The starting design was an antibody Fv set against an archaeal single-stranded DNA-binding protein. Structures and binding effects throughout were computed, not measured in experiments.

Target: MKKNKQEYETNETLVVVEERVGNTPEKKFRAGAVSATVWANRGQNQQGEPTEYKTISLERNYTDKEGKWQSTNSFRVNDLPKAKLVLEKAYEFLVLSA

Starting design, each chain numbered sequentially: VH: EVQLQESGAELMKPGASVKISCKATGYNFIKYDIEWIKQRPGHSLEWIGEIFPLYGLTYYNEKVKGKVTFTADASSNTAYMQLSSLTSEDSAVYYCARLEGGESYWGQGTTLTVSS VL: DIELTQSPATLSVTPGDSVSLSCRASQSVNADLHWYQQKSHESPRLLIKYASQLESGIPSRFSGSGSGTDFTLSINSVETEDFGVYFCQQEYAELITFGGGTKLDIK

In silico complex, binder last:
Amino acid sequence: MKKNKQEYETNETLVVVEERVGNTPEKKFRAGAVSATVWANRGQNQQGEPTEYKTISLERNYTDKEGKWQSTNSFRVNDLPKAKLVLEKAYEFLVLSA
Amino acid sequence: EVQLQESGAELMKPGASVKISCKATGYNFIKYDIEWIKQRPGHSLEWIGEIFPLYGLTYYNEKVKGKVTFTADASSNTAYMQLSSLTSEDSAVYYCARLEGGESYWGQGTTLTVSS
Amino acid sequence: DIELTQSPATLSVTPGDSVSLSCRASQSVNADLHWYQQKSHESPRLLIKYASQLESGIPSRFSGSGSGTDFTLSINSVETEDFGVYFCQQEYAELITFGGGTKLDIK
Repeated sequence: MKKNKQEYETNETLVVVEERVGNTPEKKFRAGAVSATVWANRGQNQQGEPTEYKTISLERNYTDKEGKWQSTNSFRVNDLPKAKLVLEKAYEFLVLSA
Repeated sequence: EVQLQESGAELMKPGASVKISCKATGYNFIKYDIEWIKQRPGHSLEWIGEIFPLYGLTYYNEKVKGKVTFTADASSNTAYMQLSSLTSEDSAVYYCARLEGGESYWGQGTTLTVSS
Repeated sequence: DIELTQSPATLSVTPGDSVSLSCRASQSVNADLHWYQQKSHESPRLLIKYASQLESGIPSRFSGSGSGTDFTLSINSVETEDFGVYFCQQEYAELITFGGGTKLDIK
């Protein structure tokens, strides 16, 4: 078996094969019905080494016509002050805890 | 260190009103929801509602409509819950809490006793 | 409202036993479910956050599992300090709700 393949190493932490750690949030920041959730995900770099990276989801919860709680990524003007706040907290968490 | 300190026990007569305080220290008070929770003896925890102090926004459990009012004083880092028209059903321990994002900071509880 | 139904209501065990406590939600709450312990005359103490994440300072004999509507708190080898009432709480909705509790008693 010959071993002459040269592969270029990249500095990027690539999201090639992803799976959320346990499908549970690392941290959730809430202001009323608005939340920013930080997720820890697992992947591999180009050399197959395990890597971890974070993603953020922003959601608003509301009740539908049947009274069930739902989430949406659509925001009304009055939701934006809370959305701004929770994104700020999520960013600070990621930057300060890195 | 985050701490929530509630006011002391209250003994009240039916029909009166009472105001329970929750003083917060160790964090930026106005940027976090404060939750209020009721627990009657031998019962589970019942969420009453919340206030977001920065905007004074409140959200109440439908089961307590007309019974409770939340306020907050940013200058003293203190949240308040007022209960009106007291009955024996209002006898309980009342907690304030900060429960955002899987964090759990609870006041020590305020025991309210309503008796004739 | 999202109802959380806990079972059993009471569980009597001997120290050293292993137990599982159930919490069922009336709709999916994803993984936004937390477990608390409450001892007499004390504020609730967080044990497990987001269904399965052990809170700092909590003994490793506690563990949690589940997602969506069915959740389990497990205690391996119960100790005498573990007796008390256990509550689940969902954080999915703005309207927070708690389960009715499971009392863990010494046999």

The heavy chain lay against the target helix bearing Lys82, Leu85 and Lys89, and its CDR-H3 loop reached the strand from Lys27 to Arg30. The light chain surrounded target Trp69 and also met Pro25, Lys28 and Arg30. Each mutant was compared with the template, the best design up to that point.

## Mutant 1

This mutant combined heavy-chain Tyr55Leu and Glu100Arg with light-chain Ile96Phe. Tyr55 had touched target Pro81, Glu100 had held Phe29, Arg30 and Lys89, and Ile96 had no steady partner.

It was a better predicted binder and became the template. Leu55 kept Pro81, Phe96 made no steady contact, and Arg100 gave up the Lys89 salt bridge to sit near the like-charged target Arg30. New backbone hydrogen bonds from light-chain Tyr92 may have compensated, but the gain had no clear explanation.

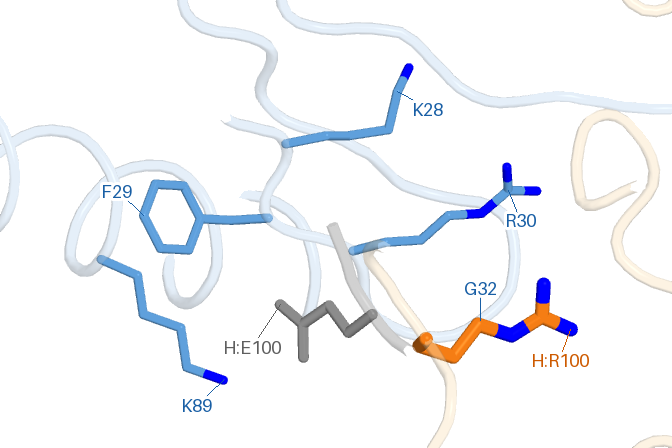
Heavy-chain Glu100Arg near target Arg30 and Lys89, with the old side chain gray, the new one orange and target residues blue. These views use one predicted model apiece and draw its polar contacts as dashes; the text counts only contacts that most of the models share.

## Mutant 2

Heavy-chain Arg100Glu reversed an earlier swap beside target Arg30 and Gly32, while light-chain Ala93Ser changed a residue resting on Trp69.

The pair was computed to be strongly unfavorable. Glu100 regained its bridge to Lys89 and Ser93 stayed on Trp69. Some heavy-chain packing shifted, but the contacts did not account for so large a drop.

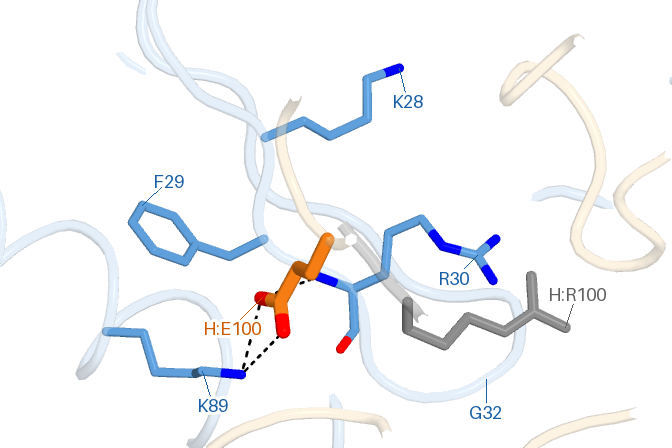
Heavy-chain Arg100Glu near target Phe29, Arg30 and Lys89.

## Mutant 3

The swaps were heavy-chain Tyr32Asn and Asp33Asn and light-chain Tyr50Asp. The old residues had met target Lys89, Ala31 and Gly32, and Pro25 and Lys28, respectively.

This set was expected to hurt badly, and no reliable pose emerged. Removing two aromatic rings and a charge together may have cost too much support.

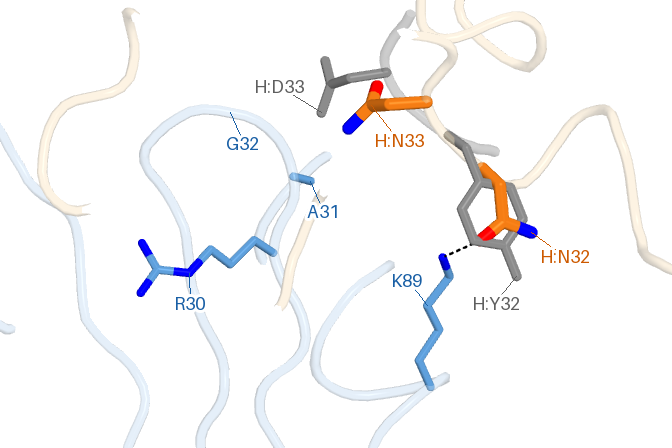
Heavy-chain Asp33Asn and Tyr32Asn near target Ala31, Gly32 and Lys89.

## Mutant 4

Heavy-chain Leu55Ile, at target Pro81, came with light-chain Tyr92Phe and Ala93Val, both at Trp69. Tyr92 had also touched Gln70 and hydrogen-bonded to Arg30, Asn61 and Ser71.

Predicted binding was far weaker, and the antibody could not be placed with confidence. Isoleucine and valine branch close to the backbone and may have strained their loops, though neither was tested alone.

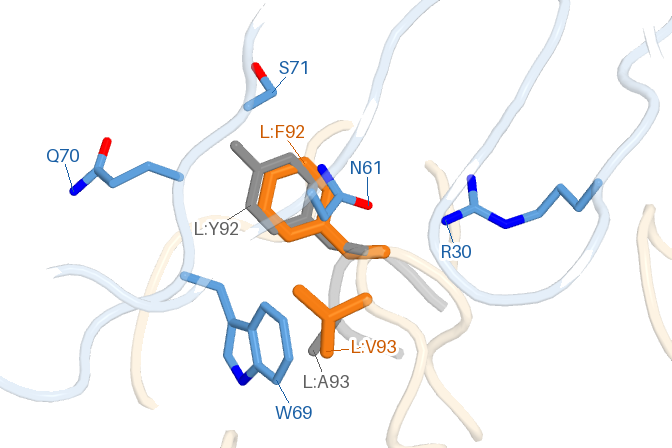
Light-chain Tyr92Phe and Ala93Val near target Trp69, Gln70 and Ser71.

## Mutant 5

Heavy-chain Leu57Asp replaced a residue that only grazed target Lys82. Light-chain Glu94Gln altered one lying against Gly32, Ala33 and Trp69.

The mutant was predicted to bind more tightly and took over as the template. Asp57 formed a salt bridge with Lys82, while Gln94 preserved the old packing. Giving the lysine an acidic partner was the likeliest benefit, although the swaps were not separated.

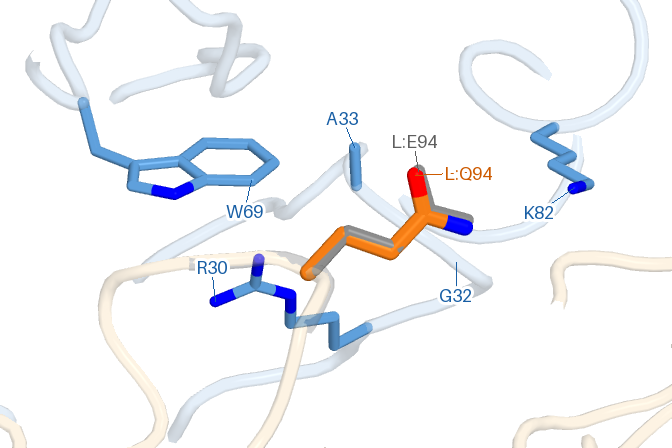
Light-chain Glu94Gln near target Gly32, Ala33 and Trp69.

## Mutant 6

Heavy-chain Gly101Ala joined light-chain Tyr92Phe and Gln94Arg. Gly101 had brushed target Lys28 and Arg30, Tyr92 had bonded to Arg30 and Ser71 beside Trp69, and Gln94 had covered Gly32, Ala33 and Trp69.

The result was a much poorer predicted binder. Ala101 packed against Lys28 and Phe29, Phe92 lost the Ser71 bond, and Arg94 came close to Lys82. Charge repulsion or a less flexible CDR-H3 could have been responsible.

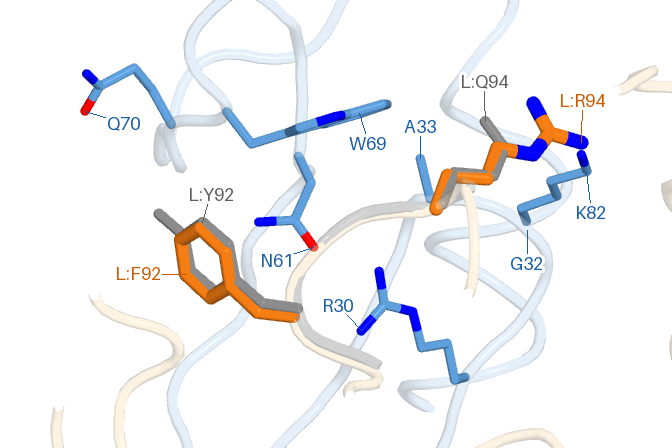
Light-chain Tyr92Phe and Gln94Arg near target Trp69 and Lys82.

## Mutant 7

The heavy chain received Tyr32Lys, Phe52Arg and Gly101Lys. Tyr32 had leaned on target Lys89, Phe52 on Ala31, Lys82 and Leu85, and Gly101 lightly on Lys28 and Arg30.

These swaps were computed to be highly unfavorable, leaving no trustworthy pose. Three added positive charges probably suited this lysine-rich surface poorly.

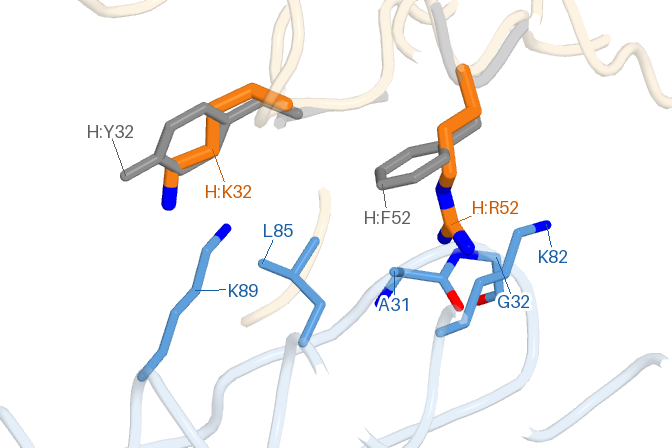
Heavy-chain Phe52Arg and Tyr32Lys laid onto the template's pose, near target Lys82, Leu85 and Lys89.

## Mutant 8

Heavy-chain Lys31Arg and Arg100Glu were paired with light-chain Asn30Arg. Lys31 had contacted target Leu85 and Lys89, Arg100 had sat against target Arg30, and Asn30 had no lasting contact.

The combination was expected to help and became the template. Heavy-chain Arg31 bridged to target Glu88 and Glu92, Glu100 to Lys89, and light-chain Arg30 to Glu59. Matching charges at three sites plausibly drove the gain. Arg100Glu had also appeared in mutant 2, so it was no guarantee of improvement.

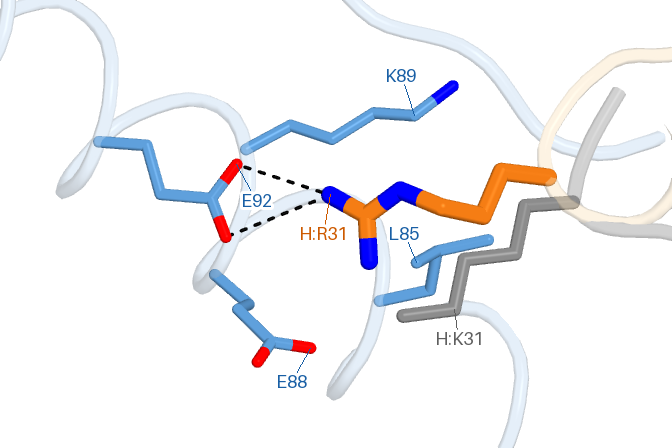
Heavy-chain Lys31Arg near target Leu85, Glu88, Lys89 and Glu92.

## Mutant 9

Heavy-chain Gly101Gln accompanied light-chain Gln27Val and Asp32Trp. Gly101 had skimmed the target's Lys27 strand, Gln27 had held Lys68 and Trp69, and Asp32 had paired with Lys28.

The mutant was predicted to bind far more weakly. Gln101 bonded to Lys27 and Lys28, and Trp32 covered Pro25, Lys28, Thr37 and Trp39. However, Val27 lost its partners and light-chain Tyr92 left Trp69. The weakened grip on Trp69, or losing the glycine, may have outweighed the additions.

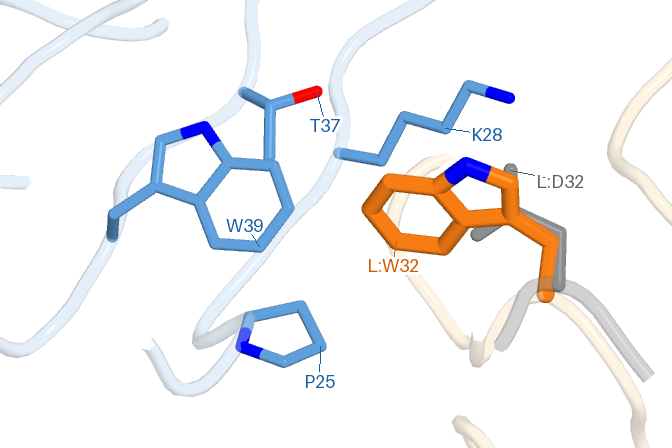
Light-chain Asp32Trp near target Pro25, Lys28, Thr37 and Trp39.

## Mutant 10

Heavy-chain Tyr59His and light-chain Gln94Ser changed two residues touching target Trp69. Light-chain Phe96Tyr changed one that now rested on target Arg30.

This was a poorer predicted binder. Tyr96 kept its contact, but His59 and Ser94 both left Trp69, and Ser94 also lost Gly32. The smaller side chains probably left the tryptophan less well covered.

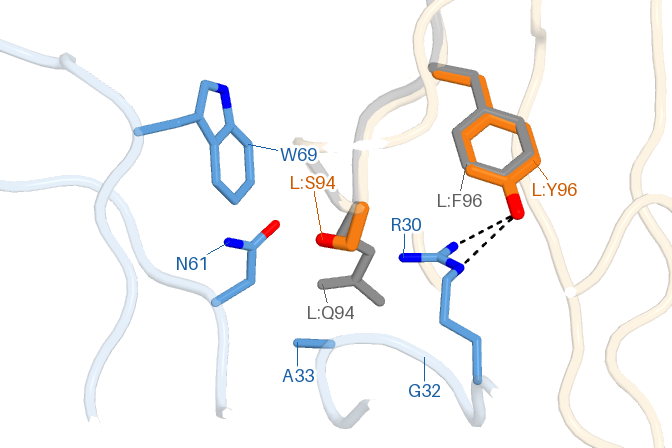
Light-chain Gln94Ser and Phe96Tyr near target Arg30, Ala33 and Trp69.

## Mutant 11

Heavy-chain Asp57Gln altered the salt-bridge partner of target Lys82, and light-chain Gln94Tyr a neighbor of Gly32, Ala33, Asn61 and Trp69.

The swaps were expected to hurt. Tyr94 retained those contacts, but Gln57 offered Lys82 only a hydrogen bond, and heavy-chain Tyr59 moved off Trp69. A neutral amide was probably a weak substitute for the acid.

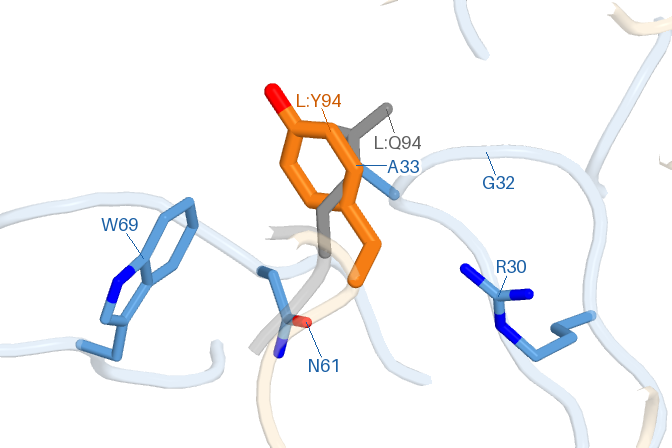
Light-chain Gln94Tyr near target Gly32, Ala33, Asn61 and Trp69.

## Mutant 12

Light-chain Glu91Asp, Ala93Pro and Phe96Ile all fell in CDR-L3. Glu91 had formed a salt bridge with target Arg30, Phe96 had packed against it, and Ala93 had touched Trp69.

Predicted binding weakened. Pro93 met Asn61 and Trp69, but Asp91 switched to Lys28 and Ile96 hardly reached target Arg30. That arginine seemed better served by the longer acid and the aromatic ring.

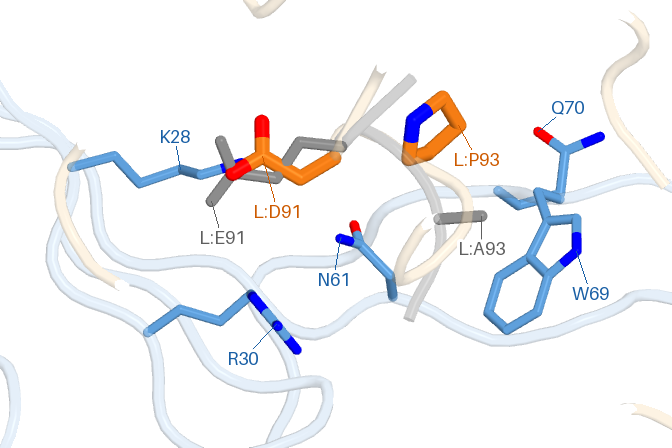
Light-chain Ala93Pro and Glu91Asp near target Lys28, Arg30 and Trp69.

## Mutant 13

The light chain took Ala31Pro, Asp32Glu and Tyr50Asp. Ala31 had touched target Thr24, Asp32 had bridged to Lys28, and Tyr50 had spanned Thr24, Pro25 and Lys28.

Predicted binding was essentially unchanged, and the template stayed. Glu32 preserved the bridge, while Pro31 and Asp50 both met Pro25. This edge appeared tolerant, suggesting that Tyr50Asp alone had not caused mutant 3's drop.

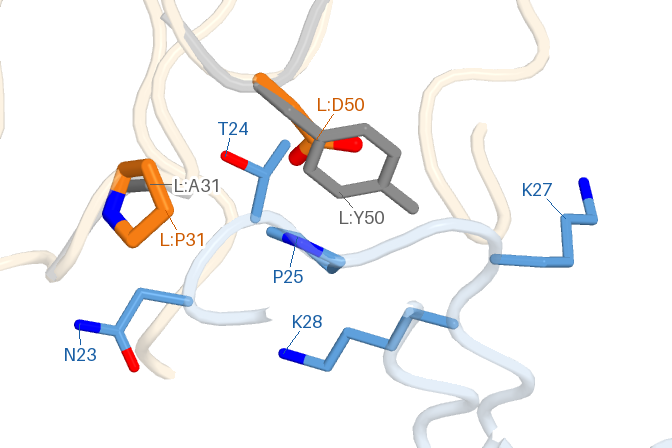
Light-chain Tyr50Asp and Ala31Pro near target Thr24, Pro25 and Lys28.

## Mutant 14

Heavy-chain Phe52Leu, at target Ala31, Lys82 and Leu85, came with light-chain Tyr92Phe and Ala93Ser, at Trp69. Tyr92 had also hydrogen-bonded to Ser71.

The set was computed to be about neutral and was not kept. Leu52 retained Lys82 and Leu85, and Phe92 and Ser93 retained Trp69. Packing apparently mattered more here than the tyrosine's hydroxyl.

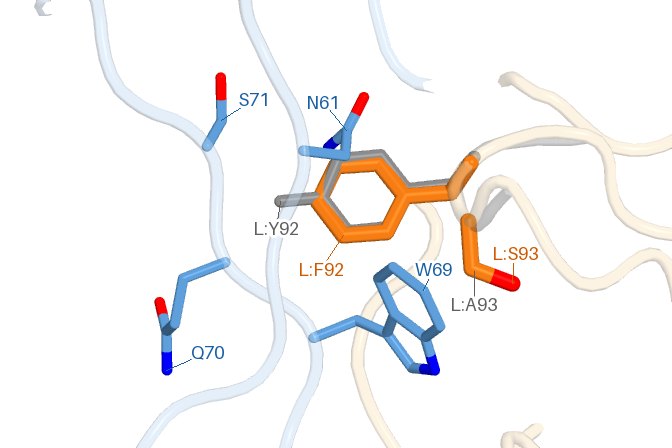
Light-chain Tyr92Phe and Ala93Ser near target Trp69, Gln70 and Ser71.

## Mutant 15

Heavy-chain Asp33Phe and Phe52Asp were combined with light-chain Tyr92Glu. Asp33 had met target Ala31 and Gly32, Phe52 had covered Ala31, Lys82 and Leu85, and Tyr92 had held Trp69 and Ser71.

The change was computed to be unfavorable. Phe33 packed on Ala31, Gly32 and Lys82, but Asp52 and Glu92 made only glancing contacts, and heavy-chain Leu55 lost the helix. Acids probably could not replace nonpolar packing, even near lysines.

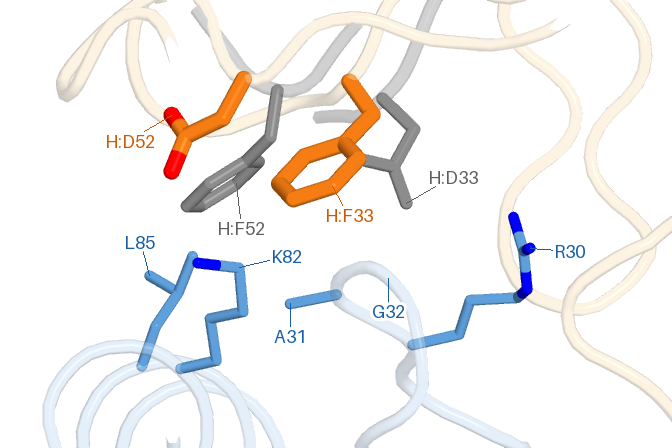
Heavy-chain Asp33Phe and Phe52Asp near target Ala31, Lys82 and Leu85.

## Mutant 16

The swaps were heavy-chain Asp33Leu and Ser104Ala and light-chain Asp32Phe. Asp33 had bonded to the backbone of target Gly32, Ser104 had no steady contact, and Asp32 had paired with Lys28.

They were expected neither to help nor to hurt, so the template remained. Leu33 touched target Arg30, Ala104 stayed clear, and Phe32 covered Pro25, Lys28, Thr37 and Trp39. New packing may have balanced the lost polar bonds.

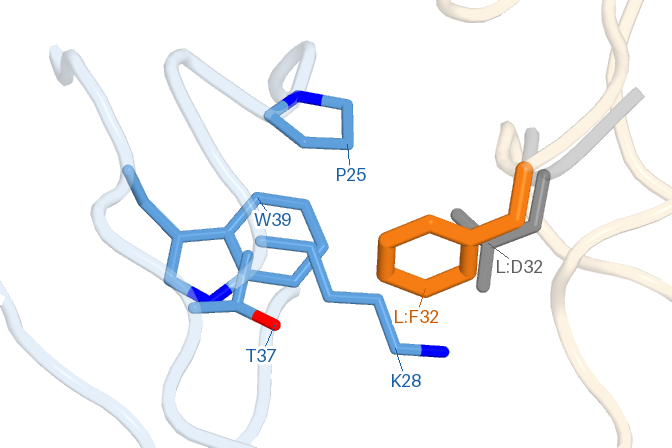
Light-chain Asp32Phe near target Pro25, Lys28, Thr37 and Trp39.

## Mutant 17

Heavy-chain Glu100Asp came with light-chain Arg30Ser and Phe96Ile. Glu100 had reached target Phe29, Arg30 and Lys89, light-chain Arg30 had bridged to Glu59, and Phe96 had rested on target Arg30.

This mutant was predicted to bind more weakly. Asp100 kept only a hydrogen bond to the target backbone, Ser30 grazed Asn23, and Ile96 scarcely touched target Arg30. The shorter side chains probably could not reach their former partners.

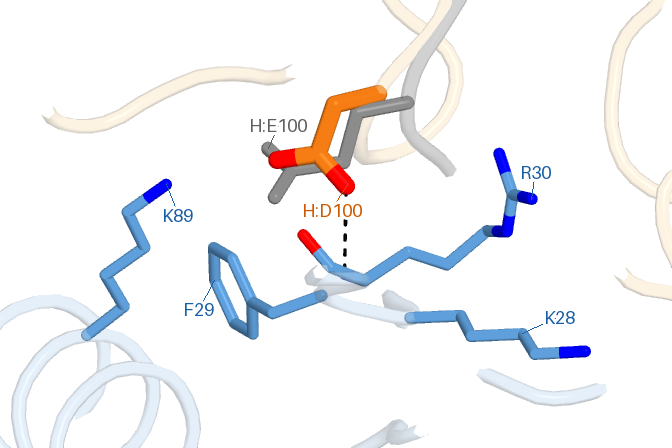
Heavy-chain Glu100Asp near target Phe29, Arg30 and Lys89.

## What the target favored

Mutant 8 was the best design, a far better predicted binder than the start, with a confidently modelled interface. It carried heavy-chain Lys31Arg, Tyr55Leu and Leu57Asp and light-chain Asn30Arg, Glu94Gln and Ile96Phe.

Final design: VH: EVQLQESGAELMKPGASVKISCKATGYNFIRYDIEWIKQRPGHSLEWIGEIFPLLGDTYYNEKVKGKVTFTADASSNTAYMQLSSLTSEDSAVYYCARLEGGESYWGQGTTLTVSS VL: DIELTQSPATLSVTPGDSVSLSCRASQSVRADLHWYQQKSHESPRLLIKYASQLESGIPSRFSGSGSGTDFTLSINSVETEDFGVYFCQQEYAQLFTFGGGTKLDIK

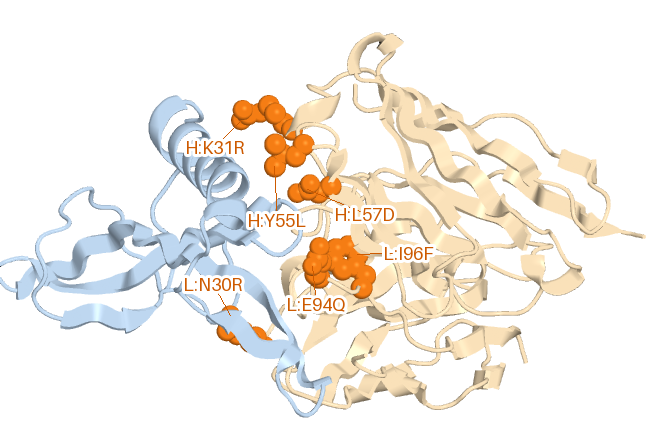
The final complex, with the target pale blue, the binder pale orange and side chains that differ from the start as orange spheres.

The predictions favored charges matched locally: heavy-chain Asp57 and Glu100 for target Lys82 and Lys89, light-chain Glu91 for target Arg30, and arginines at heavy-chain 31 and light-chain 30 for Glu88, Glu92 and Glu59. They also favored a nonpolar residue at heavy-chain 52 against Leu85, a ring at light-chain 96 against target Arg30, and Trp69 enclosed by heavy-chain Tyr59 and light-chain Gln27, Gln94 and an aromatic residue at 92. Light-chain 32 and 50 were more permissive.

Since swaps always came in groups, the warnings remained inferences. The predictions argued against crowding positive charge near the target's lysines, shortening salt-bridging side chains, uncovering Trp69, and replacing heavy-chain Tyr32 or Gly101.